# A nanobody against coenzyme PQQ synthesis protein D

The starting design is a nanobody that lays its CDR3 loop along a strand of its target, coenzyme PQQ synthesis protein D from Caldicellulosiruptor, while CDR1 rests against a neighbouring helix. All structures and binding outcomes here are computational estimates, and none has been measured.

Target sequence: MKKEHIVPAPDIGYAKIDDLIVVYSLKNENYCIFNETATFIWECLVNGITDPEEIATNLANSFDCSIETALNDVNEFINELIEKKLVLENN

Starting nanobody: QVQLQESGGGLVQAGGSLRLSCAASGSKYRIVRMGWYRQAPGKQRELVAVIEGGSTIYADSVKGRFTISRDNAKNTVYLQMDSLRPEDTAVYYCNALEESTILYQYWGQGTQVTVSS

Folding the sequences together gives this model.
Amino acid sequence: MKKEHIVPAPDIGYAKIDDLIVVYSLKNENYCIFNETATFIWECLVNGITDPEEIATNLANSFDCSIETALNDVNEFINELIEKKLVLENN
Amino acid sequence: QVQLQESGGGLVQAGGSLRLSCAASGSKYRIVRMGWYRQAPGKQRELVAVIEGGSTIYADSVKGRFTISRDNAKNTVYLQMDSLRPEDTAVYYCNALEESTILYQYWGQGTQVTVSS
Repeated sequence: MKKEHIVPAPDIGYAKIDDLIVVYSLKNENYCIFNETATFIWECLVNGITDPEEIATNLANSFDCSIETALNDVNEFINELIEKKLVLENN
Repeated sequence: QVQLQESGGGLVQAGGSLRLSCAASGSKYRIVRMGWYRQAPGKQRELVAVIEGGSTIYADSVKGRFTISRDNAKNTVYLQMDSLRPEDTAVYYCNALEESTILYQYWGQGTQVTVSS
């Protein structure tokens, strides 16, 4: 599964509030809040930076953590997005 | 995915008591907050009580009558409802907040509480 074709699901909206992303599901009328790490990764994704290794490099530099930790965090977050149907995978 | 199972609703006379329970299962991450909301016919869902880390918040309309508590080992929240009144009649919904890098809410299907005069 390639992350380079990960896009926000069509039935969600999002906005940045107090420096964090808030996501609202239009179908379920439910919302969730991304922490600082998740916000950073999400902003990479919506700006077209979808390669997990590229995202992880940027994350590691910004949060002063190891590239290995950053890559694990990126992959875990993307998997959670898919599980919660907040994004779609396209080939 | 977290599933929430409510129990303890029913019919009770005014002045009576009920105890609601809600068990959370299937969580992958810590459930940092649990609580109860209610919705009466023709009204919007409203907060009743929440518990997070031993701290509690109650709606003004239930203070002194309702008590929320939680068993963290069982991921189970309870609502003790005393001195019930007809205006407490509603569907009561369990809510759980799971925290990973995403702070995500889950809702139960609800349990009916009916208070007769």

Residues are numbered sequentially along each chain, without an antibody numbering scheme. In CDR3, the binder's Thr101 and Leu103 pair backbone to backbone with the target's Asn35 and Ile33. Between them, Ile102 nestles against the target's Cys32, Phe34, Phe77 and Glu80. Ser100, Tyr104 and Gln105 add contacts on either side, and Lys28 and Tyr29 of CDR1 meet a row of the target's glutamates.

Each step makes one replacement in the baseline, the best design so far, and is compared with it.

## CDR3 along the target's strand

Step 1. If the binder takes leucine in place of Thr101, which way is binding predicted to move?

Result: Sharply downward. Threonine lies against the target's Asn35 and hydrogen-bonds to its backbone, whereas the leucine variant has no reliable modelled pose. Extra hydrophobic bulk alone does not seem to be enough here, and the starting design remains the baseline.

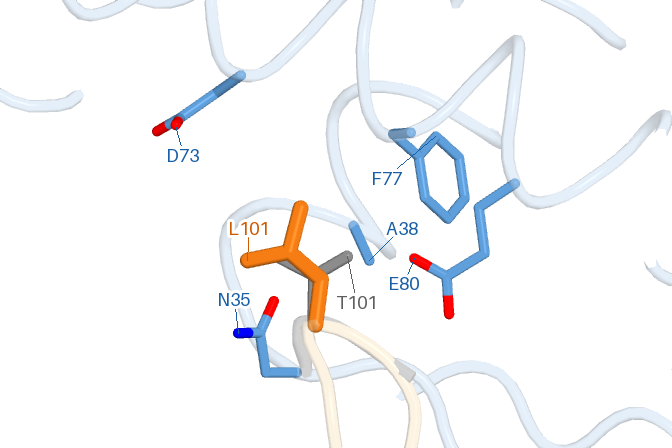
Leucine (orange) in place of the binder's Thr101 (gray), with the target's Asn35, Ala38 and Phe77 among the residues in blue. Each close-up shows one of several predicted models, with close polar atoms joined by dashes; the text counts only contacts that most of the models share.

Step 2. True or false: proline in place of Thr101 is expected to favor binding.

Result: False; predicted binding falls steeply, and the nanobody cannot be placed with confidence. Proline has no backbone amide hydrogen and restricts the chain's shape, either of which could upset the pairing with the target's Asn35.

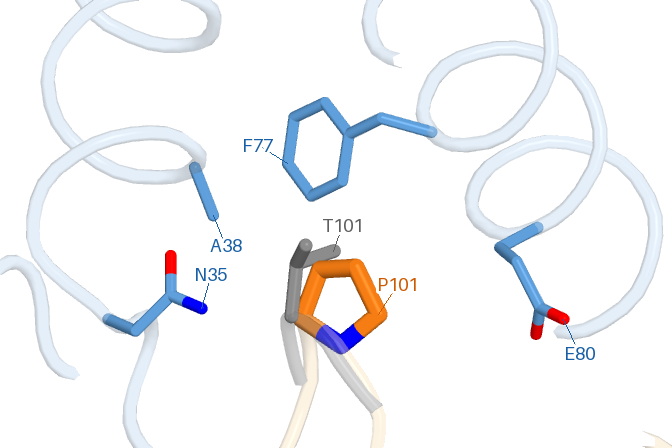
Proline in place of Thr101, near the target's Asn35, Ala38 and Phe77.

Step 3. On predicted binding, is leucine in place of Ile102 worth pursuing?

Result: No, it is modelled as far worse. Isoleucine fits among the target's Cys32, Phe34, Phe77 and Glu80, but its isomer yields no dependable complex. The two have the same size and branch at different carbons, so shape probably matters in this largely hydrophobic spot.

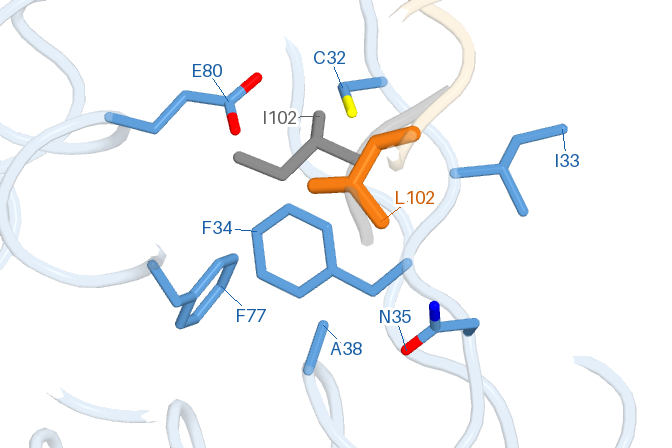
Leucine in place of Ile102, with the target's Cys32, Phe34, Phe77 and Glu80.

Step 4. With leucine in place of Gln105, how well is the binder expected to bind?

Result: Much less well than before. Glutamine hydrogen-bonds to the target's Asn30 through both backbone and side chain. Leucine cannot supply the side-chain bond, which may contribute, though its pose is too uncertain to show what is lost.

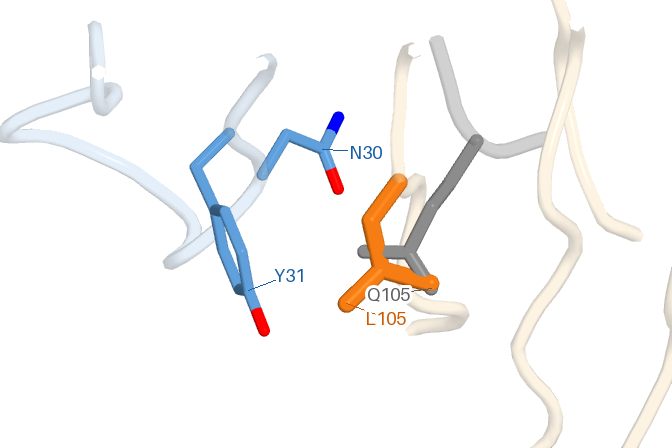
Leucine in place of Gln105, beside the target's Asn30 and Tyr31.

Step 5. Does asparagine in place of Ser100 count as a predicted gain in binding?

Result: No, it is a large predicted loss. Serine's small hydroxyl bonds to the target's Glu80. Asparagine can also donate hydrogen bonds, yet no trustworthy pose emerges, perhaps because the loop accommodates a larger side chain poorly here.

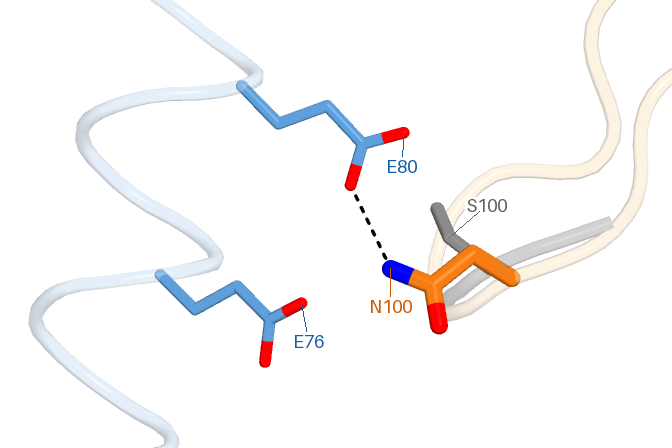
Asparagine in place of Ser100, with the target's Glu76 and Glu80.

Step 6. Does valine in place of Ile102 strengthen the binder's modelled hold?

Result: No, the predicted hold is far weaker, and the placement becomes uncertain. Valine branches as isoleucine does but is one carbon shorter, so it may underfill the space by the target's Phe34 and Phe77. Together with the leucine result, this suggests that both reach and branching matter.

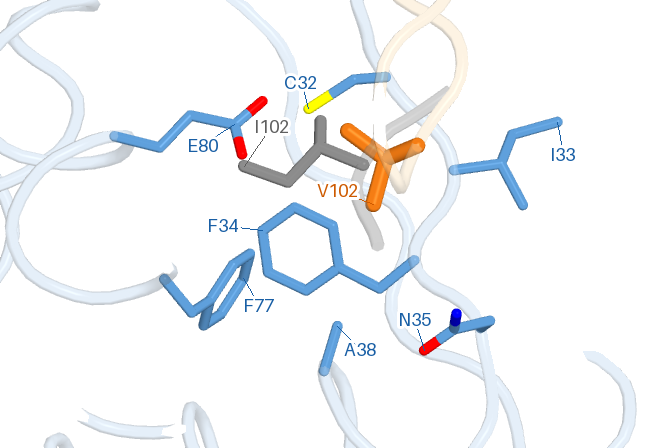
Valine in place of Ile102, with the target's Cys32, Phe34, Phe77 and Glu80.

## The helical face and the residues opposite it

Step 7. Suppose CDR1 takes glycine in place of Tyr29. Where does predicted binding go?

Result: A long way down. Tyrosine hydrogen-bonds to the target's Glu76 and rests its ring on Glu80. Glycine offers neither hydroxyl nor ring and may loosen the loop, which could explain why no convincing pose remains.

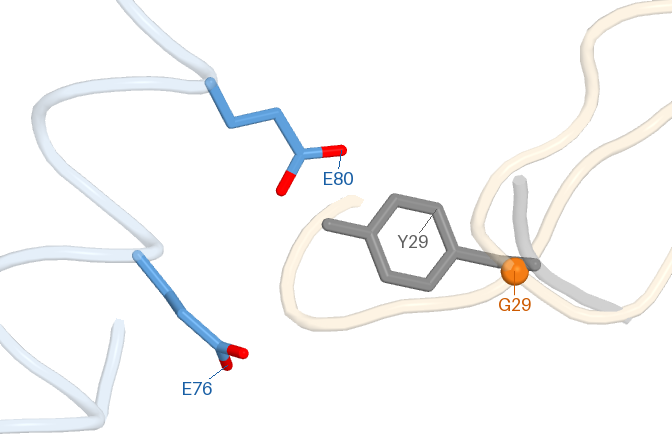
Glycine in place of Tyr29, opposite the target's Glu76 and Glu80.

Step 8. True or false: phenylalanine in place of Thr101 is expected to favor binding.

Result: True; predicted binding improves. The backbone bond to the target's Asn35 stays, and where threonine touched only that residue, the ring reaches Thr37, Asp73, Glu76 and Phe77 on the helices. This broader packing apparently outweighs the loss of the bond between the binder's Tyr29 and the target's Glu76. Phe101 joins the baseline.

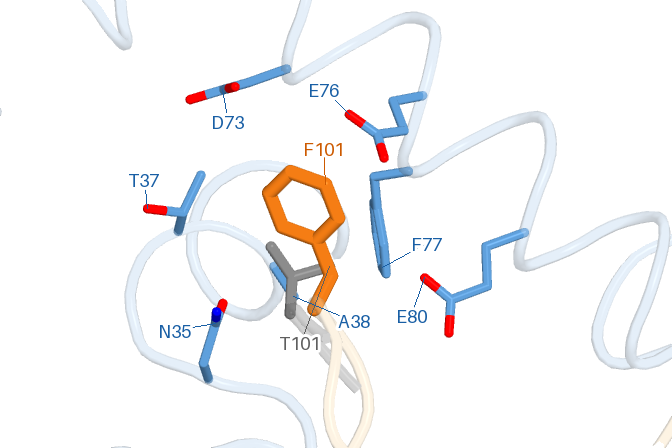
Phenylalanine in place of Thr101, among the target's Asn35, Thr37, Asp73, Glu76 and Phe77.

## The two ends of the CDR3 contact

Step 9. Do the predictions make aspartate in place of Tyr104 worth pursuing?

Result: No, computed binding is much poorer. Tyrosine lies against the target's Cys32 and Lys84. Aspartate might complement the lysine's charge, but no reliable pose forms on this baseline, suggesting that the broad ring is the more useful feature.

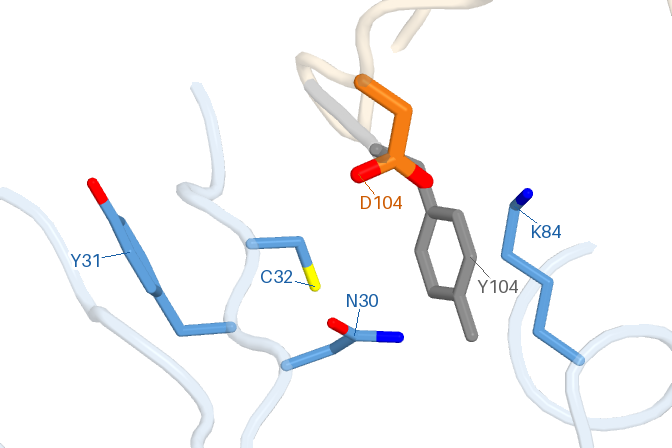
Aspartate in place of Tyr104, near the target's Cys32 and Lys84.

Step 10. With glycine in place of Ser100, how well is the binder expected to bind?

Result: Better than before. Serine's bond to the target's Glu80 gives way to a backbone bond from glycine to Asn35. In CDR1, Lys28 gains a salt bridge to Glu80, and Tyr29 packs against Glu76 and recovers its hydrogen bond there.

Some contacts go: the binder's Glu98 loses a salt bridge to the target's Lys84, Ile102 leaves Glu80, and Gln105 loses its backbone bond to Asn30. Glycine's small size and flexibility plausibly let both loops settle differently. The baseline now carries Gly100 and Phe101.

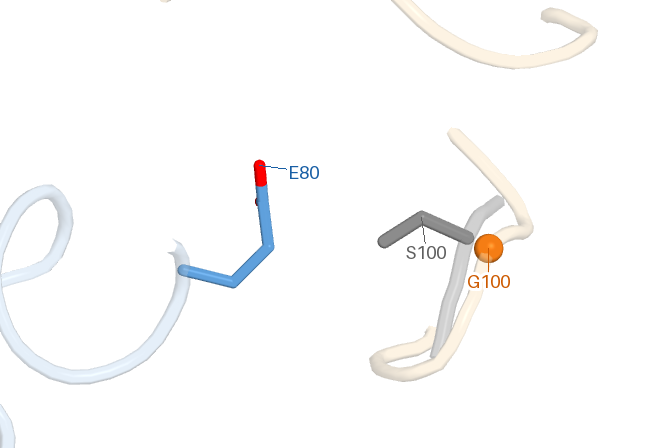
Glycine in place of Ser100, with the target's Glu80.

Step 11. Should valine in place of Phe101 be considered a predicted gain?

Result: No, it is a heavy predicted loss, with no dependable pose. Valine is hydrophobic, but probably too short to span the target's surface from Thr37 to Phe77 as the ring does.

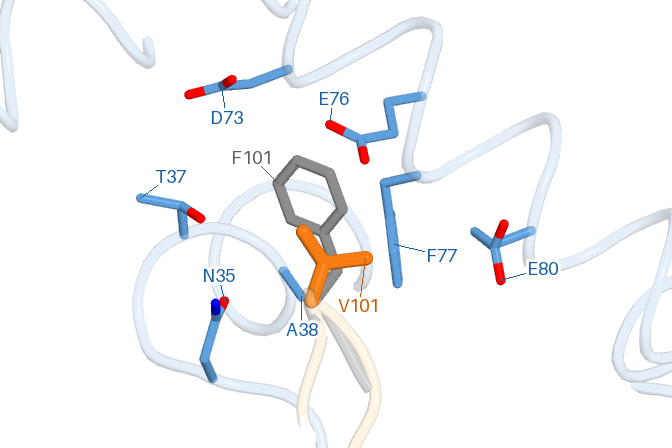
Valine in place of Phe101, with the target's Thr37, Asp73, Glu76 and Phe77.

Step 12. Does histidine in place of Tyr104 tighten the predicted grip?

Result: No, modelled binding weakens greatly, and the complex is left in doubt. Histidine's smaller, more polar ring may be a poor substitute for tyrosine against the target's Cys32 and Lys84, so aromatic character alone seems insufficient.

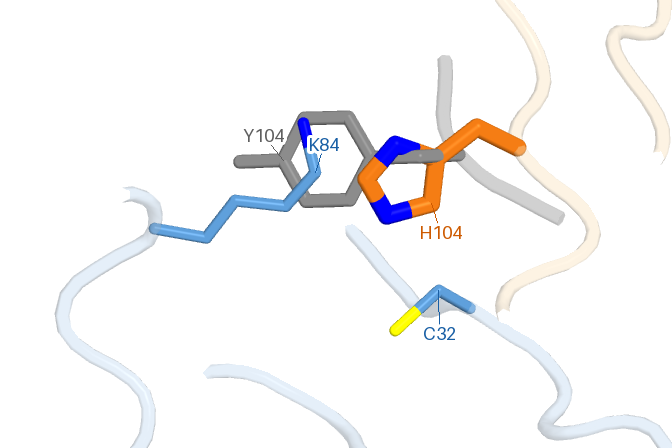
Histidine in place of Tyr104, beside the target's Cys32 and Lys84.

Step 13. If the present baseline takes leucine in place of Phe101, which way does predicted binding move?

Result: Downward. Leucine keeps the backbone bond to the target's Asn35 and touches Thr37, Glu76 and Phe77, but misses Asp73, while the binder's Tyr29 comes away from Glu80. It appears to cover the patch less fully than phenylalanine. Unlike in step 1, leucine has a defined pose, possibly helped by Gly100.

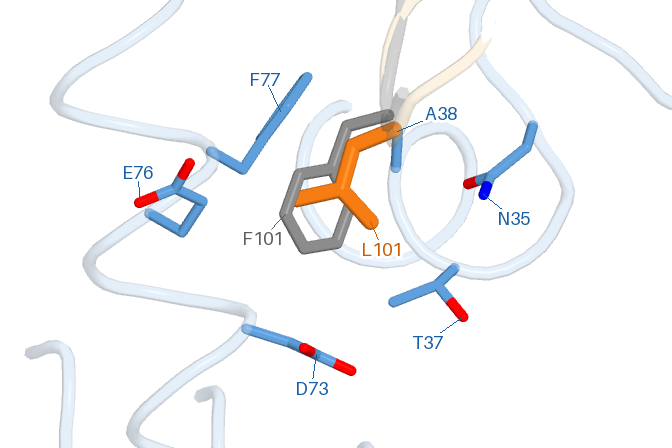
Leucine in place of Phe101, with the target's Thr37, Asp73, Glu76 and Phe77.

Step 14. True or false: with Gly100 present, aspartate in place of Tyr104 is expected to favor binding.

Result: False; predicted binding declines, though less severely than in step 9. Aspartate now contacts the target's Cys32 and makes a salt bridge with Lys84, where tyrosine simply packed against both. An exposed ion pair competes with water, so it may be worth less than the ring's packing. Tyr104 stays.

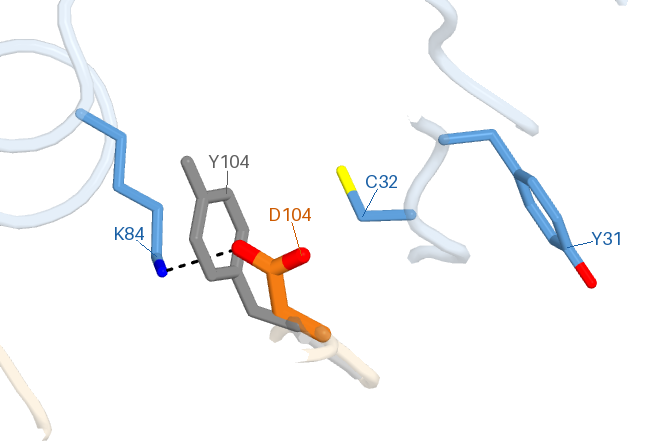
Aspartate in place of Tyr104, with the target's Tyr31, Cys32 and Lys84.

## The paired backbone and its flanks

Step 15. Judged by predicted binding, is tryptophan in place of Phe101 worth pursuing?

Result: No, it is modelled as worse. Tryptophan retains all of phenylalanine's contacts and adds the target's Ala38. However, the binder's framework residue Gln1 loses its bond to the backbone of the target's Glu83, and Tyr29 no longer packs against Glu76. The larger ring may shift the nanobody enough to cost more elsewhere than it gains locally.

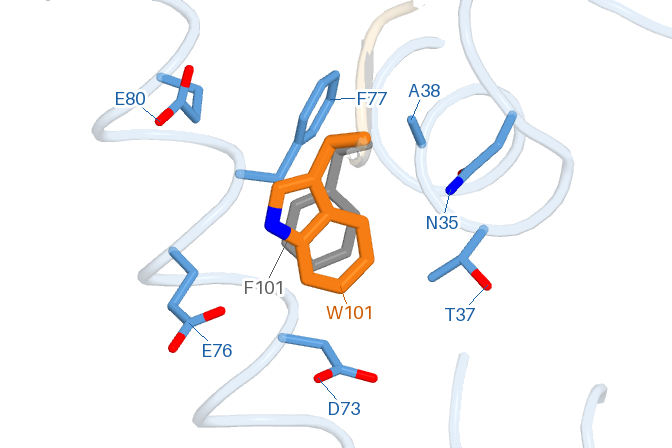
Tryptophan in place of Phe101, among the target's Thr37, Ala38, Asp73, Glu76 and Phe77.

Step 16. With threonine in place of Leu103, how well is the binder expected to bind?

Result: About as well as before. Threonine keeps the backbone pairing with the target's Ile33 but gives up leucine's side-chain contact with it, while the binder's Phe101 picks up the target's Ala38. The backbone seems to do most of this position's work. With no clear gain, the baseline keeps leucine.

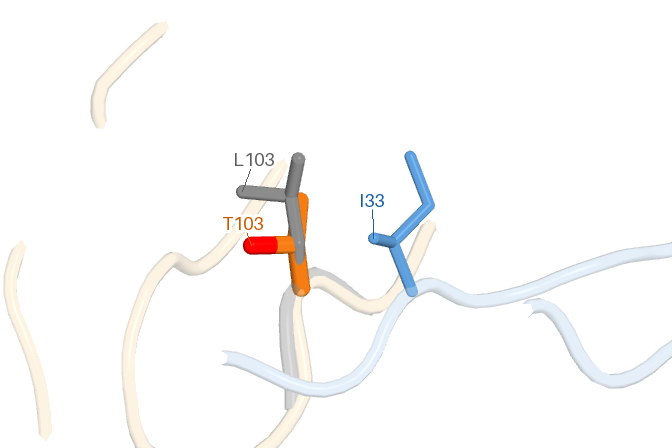
Threonine in place of Leu103, next to the target's Ile33.

Step 17. Does asparagine in place of Tyr104 qualify as a predicted gain?

Result: No, computed binding drops sharply, and no credible pose is found. Asparagine has neither tyrosine's surface for covering the target's Cys32 and Lys84 nor aspartate's charge, which may be why it fares worse than either on this baseline.

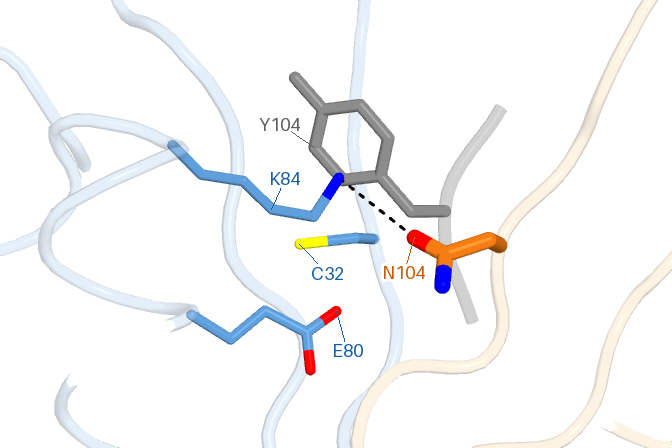
Asparagine in place of Tyr104, with the target's Cys32, Glu80 and Lys84.

Step 18. Does glycine in place of Phe101 strengthen the modelled hold on the target?

Result: No, the predicted hold is much weaker, and the binder's position is unresolved. Glycine could still pair with the target's Asn35, but it has no side chain to cover the helical patch. Backbone bonding alone is probably too little here.

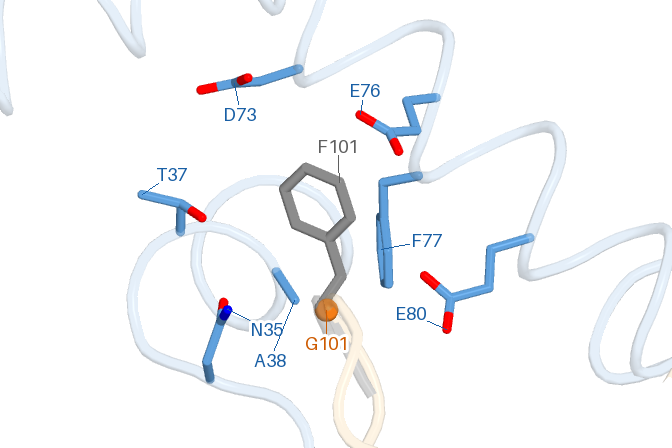
Glycine in place of Phe101, with the target's Asn35, Thr37, Glu76 and Phe77.

Step 19. Given methionine in place of Gly100, which direction does predicted binding take?

Result: Steeply downward. The backbone bond to the target's Asn35 survives, but CDR1 loses the salt bridge from Lys28 to Glu80 and the hydrogen bond from Tyr29 to Glu76. The binder's Glu98 and Ile102 regain the target's Lys84 and Glu80, respectively. This partly reverses step 10 and suggests that bulk here disturbs how the loops sit, although the contacts alone hardly explain so large a drop.

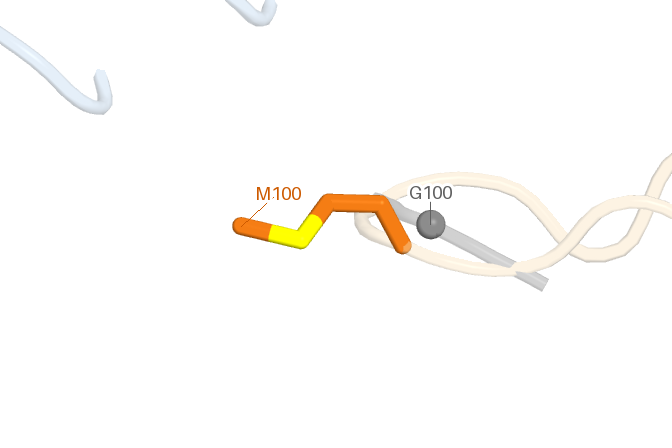
Methionine in place of Gly100, with no target residue close enough to be drawn.

## What this target wants from a binder

The best design carries glycine in place of Ser100 and phenylalanine in place of Thr101. It has a confidently modelled interface and is predicted to bind far better than the starting nanobody.

Final nanobody: QVQLQESGGGLVQAGGSLRLSCAASGSKYRIVRMGWYRQAPGKQRELVAVIEGGSTIYADSVKGRFTISRDNAKNTVYLQMDSLRPEDTAVYYCNALEEGFILYQYWGQGTQVTVSS

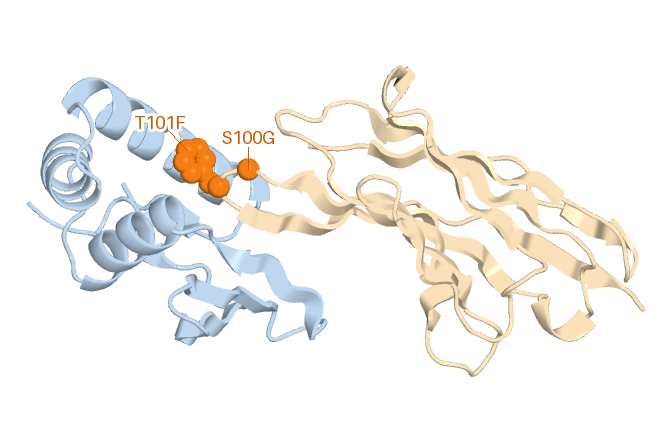
The whole final complex, with the target in pale blue, the binder in pale orange and the side chains that differ from the start as orange spheres.

The predictions favor a CDR3 that pairs its backbone with the target's Ile33 and Asn35 and presents closely fitting side chains along the way. Binder position 101 does best with phenylalanine, spread over the target's Thr37, Asp73, Glu76 and Phe77. Position 102 prefers isoleucine against Cys32, Phe34, Phe77 and Lys84, and position 104 prefers tyrosine over Cys32 and Lys84. Glycine is favored at 100, while 103 accepts either leucine or threonine.

Around this core, the modelled interface meets the target's acidic helix with a positive charge and a hydroxyl-bearing ring: the binder's Lys28 bridges to Glu80 and Glu83, and Tyr29 bonds to Glu76. The binder's Gln1 and Tyr106 add hydrogen bonds to the target's Glu83 backbone and Lys84, though neither they nor Lys28 are varied here.

The predictions discourage larger side chains at 100, proline or smaller residues at 101, and even close relatives of isoleucine at 102. They also weigh against smaller polar residues at 104, glycine at 29 and, on the starting design, leucine at 105. Neither tryptophan's extra contact at 101 nor aspartate's salt bridge at 104 improves computed binding, so a new contact is best judged by what the whole interface gives up for it.